# A nanobody against a PIN domain nuclease

The nanobody covers a patch of helices and loops on a PIN domain nuclease from Bacteroidota, where hydrophobic side chains lie among charged ones.

Target sequence: MKYVFIDTNIIVDLIGDRKPFSKYAIEIFTLAESKSLKLFTSSHTLATTYYILKSVMHDKALREVMSSMLEYVTVISVTEDIIRKSFRSKYSDVEDAIQIYCASTIPKMNCIVTRNTKDFKNSEIRALAPDQLLSEL

Starting nanobody: QVQLVESGGGLVQAGGTLKLSCAASGSISDASVKAWYRQAPGKQRELVASIYFLGLTSYADSVKGRFTISKDNAENTLYLRMNSLKPEDTAVYYCKAFGYDNGRFEDYWGQGTQVTVSS

In silico complex, binder last:
């Protein structure tokens, strides 16, 4: 079972059906359902996903689908220590630093899955696009 | 382009059953949030039922236990089975699919099918 941290864009691709990427998000969550992958994300990711989708989805439906998604994803809390590390980091994007430091709290974390791999190029944990992850499996 | 066409509406006696269909043309993935809405005369359009990724569903309180949303991915079709119909269910029923196209989130709506429940 491979441990994978998923970024906001993967969840938005899934729930928002963002083609051509939604097919990769579906496959990743199918592999989580079959226990081939163990998915992680941050509490920051969930708040950001809700913020993005609340303006374009009926609120009751959005809350229900996000709550149901938590059956497939382990949520890592963004702590004060993670926030302080992020602000003093050399990463150019503080939100990406938060994701990297959250993912680093799990020793077995194999990769961060994101469509913005260039933003994670200096991460100690390798970053893969969704299709790159799937091609390794 | 996604196009949605509803069918299966009609006149039915209170307590009766109808099954609405929504045929989709174009590319709709299993991830797309799909829903039925309804609009009674002089009222705002309201959400009736939704179906999400992996077949997850939700319902308006007014229809729970009476209506069932389902989909057939092979036929690219969304269904609403309506049991124990009441006169207050009288409305135009619309299917909707939600997705991302041309750089923005889009709602795709059908033209609607009339359901009339007589007492």
């Amino acid at each position: 079972m491979k441990y994978v941290f998923i970024d906001t864009n993967i969840i938005v691709d899934l729930i928002g059906d963002r083609k051509p990427f939604s097919k990769y998000a579906i496959e990743i969550f199918t592999l989580a359902e079959s226990k081939s992958l163990k998915l992680f994300t941050s509490s920051h990711t969930l708040a950001t996903t809700y913020y993005i989708l609340k303006s374009v989805m009926h609120d009751k439906a959005l809350r229900e689908v996000m709550s149901s998604m938590l059956e497939y994803v382990t949520v890592i809390s963004v702590t004060e220590d993670i926030i302080r590390k992020s602000f003093r980091s050399k990463y150019s994007d503080v939100e990406d630093a938060i994701q990297i430091y959250c993912a680093s709290t799990i020793p077995k974390m194999n990769c961060i899955v994101t469509r913005n791999t260039k933003d994670f190029k200096n991460s100690e944990i390798r970053a893969l696009a969704p299709d790159q992850l799937l091609s390794e499996l | 382009q996604v196009q949605l066409v509803e069918s299966g509406g009609g006149l039915v006696q209170a307590g009766g059953t109808l099954k609405l269909s929504c045929a989709a043309s174009g590319s709709i993935s299993d991830a797309s949030v799909k829903a039925w809405y309804r609009q009674a005369p002089g009222k705002q359009r309201e959400l009736v039922a939704s179906i999400y990724f992996l077949g997850l569903t939700s319902y308006a309180d007014s229809v729970k236990g009476r209506f069932t949303i389902s989909k057939d991915n092979a036929e690219n079709t969304l269904y609403l089975r309506m049991n124990s119909l009441k006169p207050e269910d009288t409305a135009v029923y619309y299917c909707k699919a939600f997705g991302y196209d041309n750089g923005r989130f889009e709602d795709y709506w059908g033209q609607g099918t009339q359901v009339t429940v007589s007492s």

All structures and binding effects here are computed and would need confirming by experiment. Each candidate is compared with the working design, the best so far. Numbering is sequential along each chain, and residues are the binder's unless assigned to the target.

## CDR3 and its neighbouring loops

Problem: Is F98G/Y100K harmful or helpful?

Solution: Harmful, the prediction suggests. In CDR3, Phe98 rests against target Gly16, Val56 and Met57, while Tyr100 meets target Arg18. The candidate has no reliable pose. Glycine may leave a gap and lysine may repel the arginine, but neither swap is tested alone.

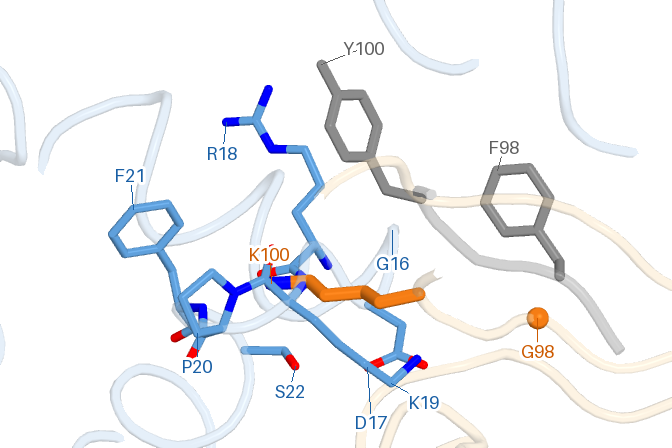
F98G/Y100K overlaid on the earlier pose near target Gly16 and Arg18, with old side chains gray, new ones orange and target residues blue. The close-ups each come from a single predicted structure, whose polar contacts are dashed; the discussion ignores those that don't recur across predictions.

Problem: What's the binding verdict on F98L?

Solution: Favorable: stronger predicted binding, making this the working design. Leucine keeps target Gly16 and Val56 but leaves target Met57 to Tyr52. The pose shifts: Ser27, Ser29 and Ala31 lose contacts, while Ser32 gains a hydrogen bond to target Asp17 and Lys34 one to the target Ile15 backbone. The smaller side chain may let the loops settle better.

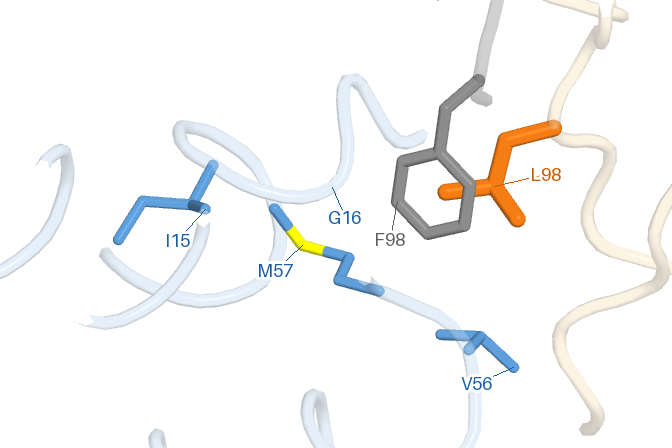
F98L beside target Gly16, Val56 and Met57.

Problem: What happens to binding with F53L/L98F/Y100Q/F105P?

Solution: It likely falls steeply. The swaps undo Leu98 and remove rings touching target Leu14, Arg18 and Leu53, and proline may distort CDR3. Without a dependable pose, the cause stays uncertain.

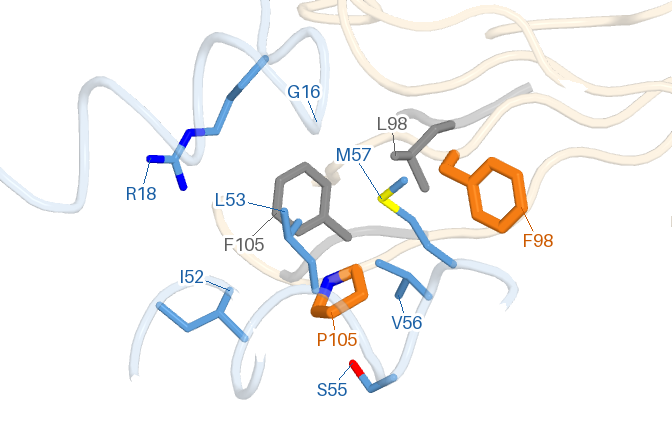
L98F/F105P overlaid on the earlier pose near target Arg18, Leu53 and Val56.

## CDR1 and CDR2 against the target

Problem: Would dropping S32F/Y52K/F105W from the panel mean missing a better binder?

Solution: No, predicted binding declines sharply, and no clear pose emerges. Phe32 cannot make serine's side-chain hydrogen bond to target Asp17, Lys52 brings charge toward hydrophobic target Met57 and Val65, and Trp105 may crowd its site.

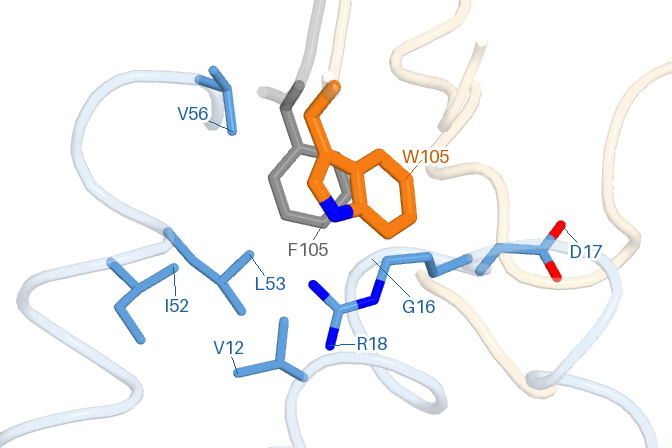
F105W overlaid on the earlier pose near target Val12, Arg18 and Leu53.

Problem: Which direction does binding move with D30V/Y52W/F53Y/Y100D?

Solution: Far downward in the prediction, with new contacts unresolved. Asp30 only grazes the target, but Tyr52 and Phe53 sit against hydrophobic residues, including target Val65, where extra bulk or a hydroxyl may fit poorly. Tyr100's ring against target Arg18 also disappears.

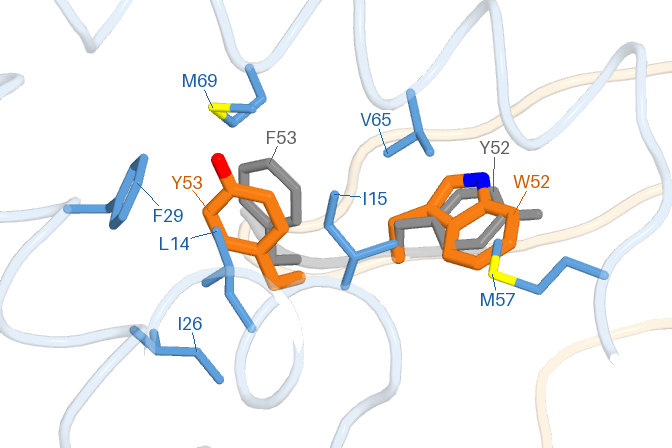
Y52W/F53Y overlaid on the earlier pose near target Leu14, Met57 and Val65.

Problem: Is S32Y harmful or helpful?

Solution: Very harmful, as modelled. Ser32 nestles against target Asp17 and hydrogen-bonds to it, whereas tyrosine yields no convincing pose. This lone swap suggests there is little room for a ring.

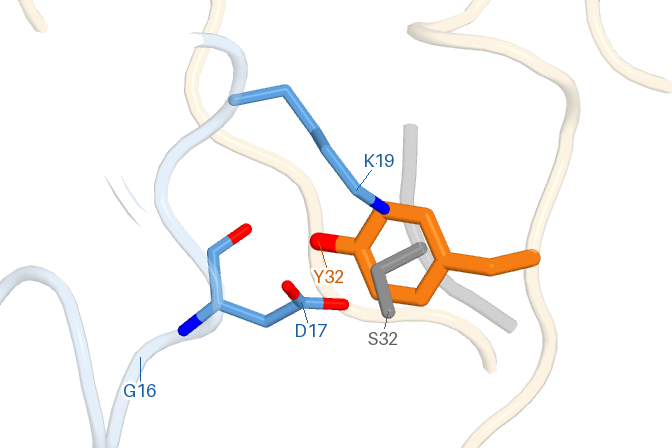
S32Y beside target Gly16, Asp17 and Lys19.

Problem: What's the binding verdict on F53L/L98F?

Solution: Unfavorable: much weaker predicted binding, without a settled pose. Phe53 touches target Leu14, Ile15, Val65 and Met69. Restoring Phe98 alone would just recreate the starting design, so leucine probably adds to the loss by fitting this patch poorly.

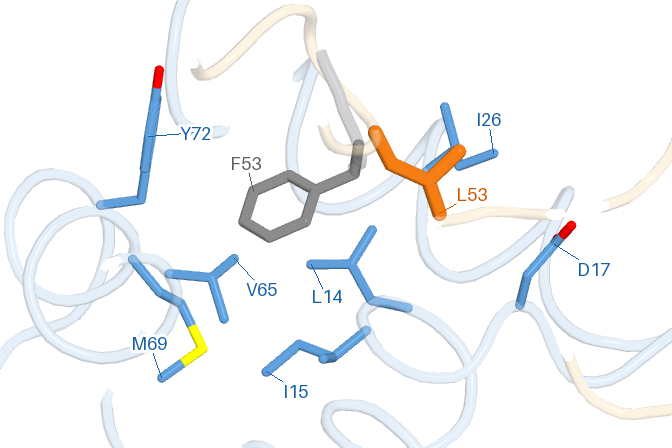
F53L beside target Leu14, Ile15, Val65 and Met69.

## Along the target's helices

Problem: What happens to binding with L54F/L56D/S58G/F105V?

Solution: It likely drops a long way. Leu54 contacts target Phe29 and Tyr72, Leu56 covers target Ser68, and Ser58 hydrogen-bonds to target Glu64. Asp56 might repel that glutamate, but the pose is uncertain and no swap can be singled out.

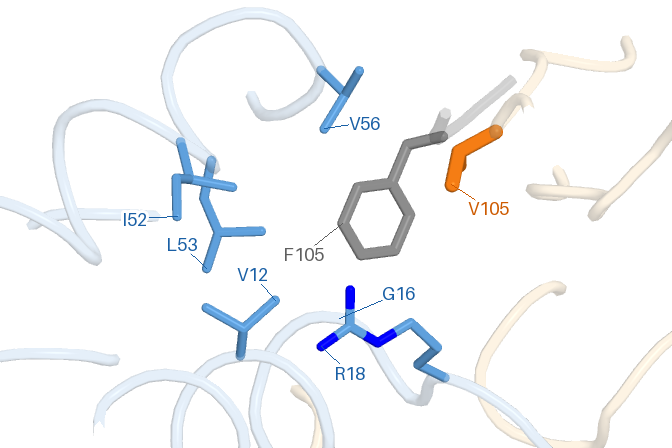
F105V overlaid on the earlier pose near target Arg18, Leu53 and Val56.

Problem: Would leaving out Y52W/L56F/S58G mean overlooking a better binder?

Solution: No, computed binding is far weaker, with no trustworthy pose. Larger side chains may crowd target Val65 and Ser68, while glycine gives up the serine hydroxyl and may loosen CDR2.

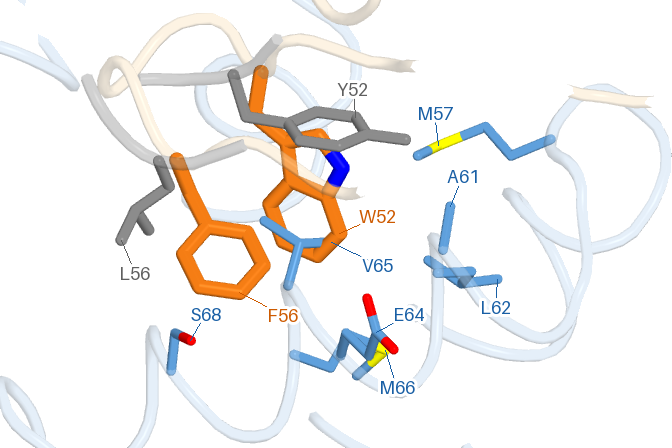
Y52W/L56F overlaid on the earlier pose near target Met57, Val65 and Ser68.

## Around the target's Asp17 loop

Problem: Which direction does binding move with A31I/Y100F?

Solution: Upward, by prediction, and both swaps join the working design. Phe100 still lies against target Arg18 without tyrosine's hydrogen bond, and Ile31, like alanine, only brushes target Lys19. Lys34 also loses its hydrogen bond, so the contacts do not explain the gain.

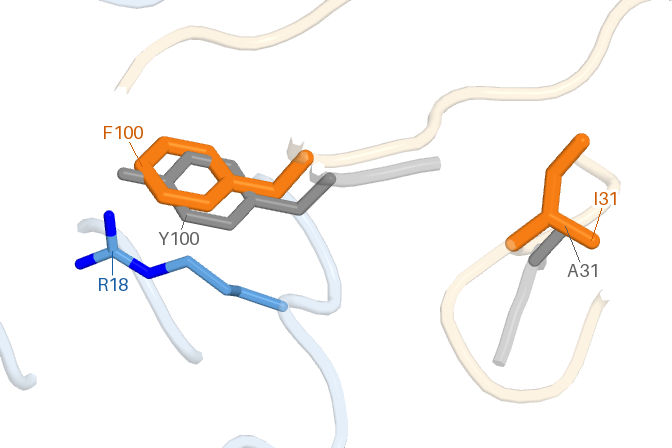
A31I/Y100F with target Arg18.

Problem: Is K34N/Y52W harmful or helpful?

Solution: Severely harmful, the model suggests, leaving the pose undetermined. Lys34 has little target contact, whereas Tyr52 fits against target Met57, Ala61 and Val65. Every candidate with Trp52 fares badly, suggesting crowding, though that swap never appears alone.

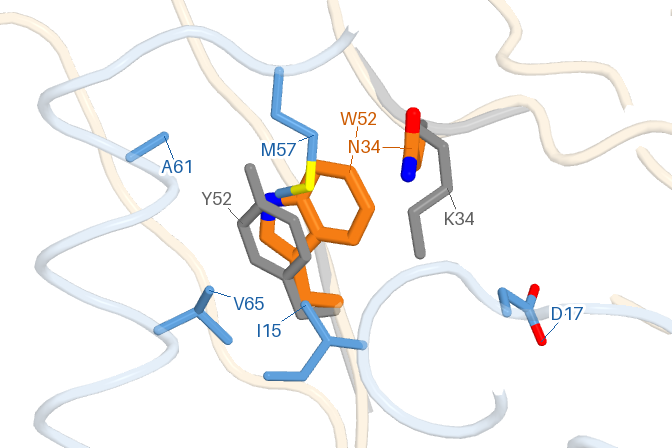
K34N/Y52W overlaid on the earlier pose near target Ile15, Met57 and Val65.

Problem: What's the binding verdict on Y52F/F53P/D101V?

Solution: Favorable: binding is predicted to strengthen, and all three carry forward. Phe52 keeps tyrosine's contacts and adds target Ile15, plausibly suiting this nonpolar site. Pro53 retains target Leu14 and trades its other partners for target Asp17 and Ile26. Leu54 and Leu56 gain contacts, and Lys34 regains its hydrogen bond. Position 101 makes no lasting contact either way. CDR2 may fit better overall, but the credit cannot be divided.

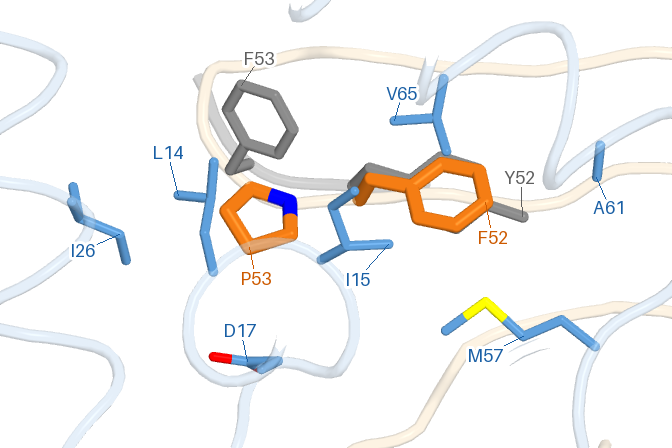
Y52F/F53P beside target Leu14, Ile15, Ile26 and Val65.

## Between target Gly16 and Val56

Problem: What happens to binding with S32Y/K96I/F100Y/F105Y?

Solution: It likely plunges, and no firm pose is found. Tyr32, damaging alone earlier, may be enough to explain this. Ile96 also cannot reproduce lysine's hydrogen bond to the target Val56 backbone, and both CDR3 rings acquire hydroxyls near target Arg18.

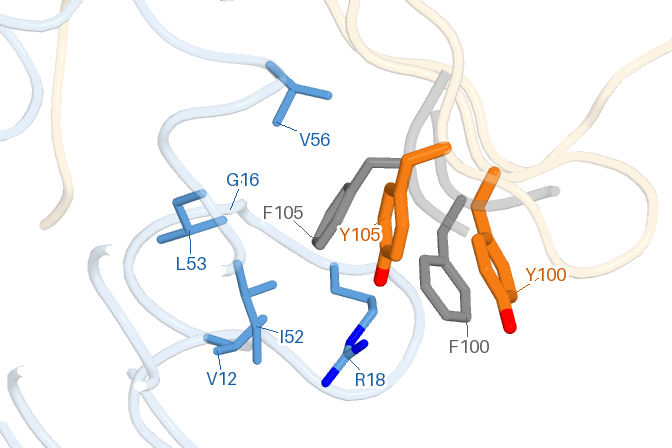
F100Y/F105Y overlaid on the earlier pose near target Arg18, Leu53 and Val56.

Problem: Would dropping K34M/S58A/F105V/D107N mean missing a better binder?

Solution: Yes, it is predicted to bind far better and becomes the working design. Val105 keeps only target Val56, Ala58 touches target Ala61 and Glu64 without a hydrogen bond, and Met34 and Asn107 make no persistent contact. Val33 now meets target Gly16, Tyr37 meets target His58, and Ser32 switches its hydrogen bond to the target Asp17 backbone. Lys34, Lys71 and Lys96 lose polar links. Burying less charge may help, but the contacts do not readily explain so large a gain.

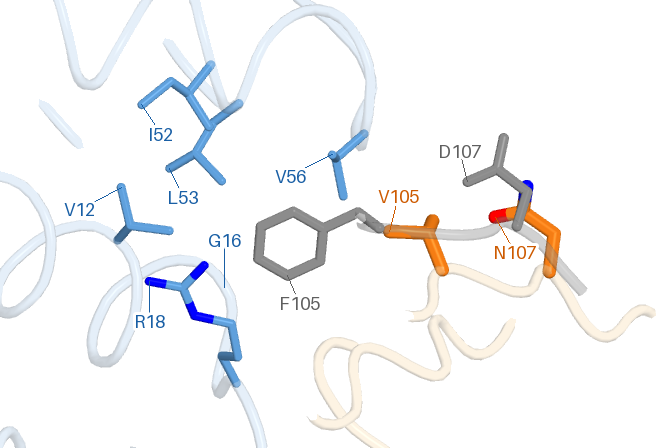
F105V/D107N with target Arg18, Leu53 and Val56.

Problem: Which direction does binding move with V33I/Y59S?

Solution: Sharply downward, as computed, with no credible pose. Val33 sits against target Gly16, where isoleucine may be too large. Tyr59 only skims target Lys60 and Glu64, but its ring could support the nanobody's own fold. Either swap could be responsible.

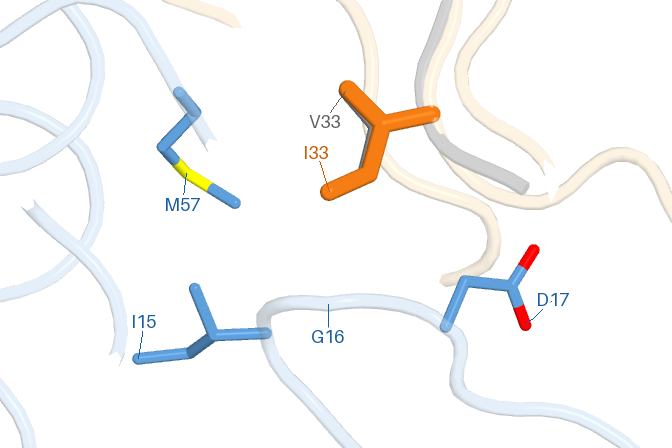
V33I overlaid on the earlier pose near target Ile15, Gly16 and Asp17.

## The rim near target Lys19

Problem: Is D30T/G55D/N102Y/G103D harmful or helpful?

Solution: Helpful, by prediction, and all four swaps are kept. Tyr102 preserves the backbone hydrogen bond with target Lys19 and adds packing against target Pro20 and Phe21, natural partners for an aromatic ring. Position 30 remains marginal, and positions 55 and 103 still lack stable contacts. Tyr102 is a plausible contributor, though untested alone.

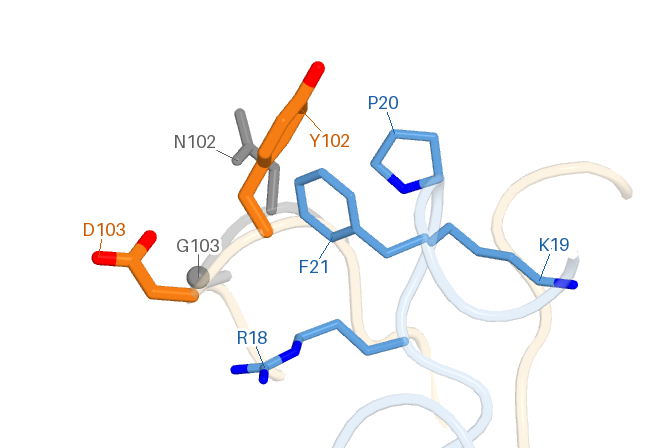
N102Y/G103D near target Lys19, Pro20 and Phe21.

## The whole interface

This last candidate is the best overall, with a confidently modelled interface and far stronger predicted binding than the start.

Final nanobody: QVQLVESGGGLVQAGGTLKLSCAASGSISTISVMAWYRQAPGKQRELVASIFPLDLTAYADSVKGRFTISKDNAENTLYLRMNSLKPEDTAVYYCKALGFVYDRVENYWGQGTQVTVSS

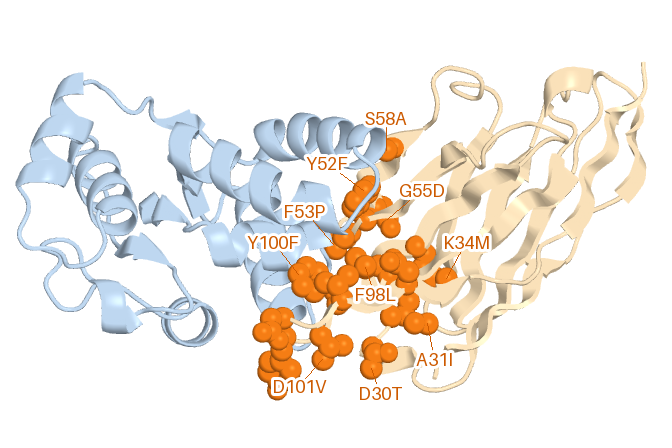
The final complex, target pale blue and binder pale orange, with side chains that differ from the start as orange spheres.

The predictions favor a hydrophobic CDR2 against the target's helices: Phe52, Pro53, Leu54 and Leu56, followed by a small Ala58. In CDR1, they favor compact Ser32 and Val33 beside target Asp17 and Gly16. In CDR3, they favor aliphatic Leu98 and Val105 against target Val56, with aromatic Phe100 and Tyr102 along the target loop from Arg18 to Phe21. At the edge, framework Asp61 and Lys64 form salt bridges with target Lys60 and Glu64, respectively.

They argue most directly against a large ring at position 32, and also against leucine at 53. Tryptophan or lysine at 52, isoleucine at 33 and glycine at 98 look best avoided too, although that evidence comes only from combined swaps.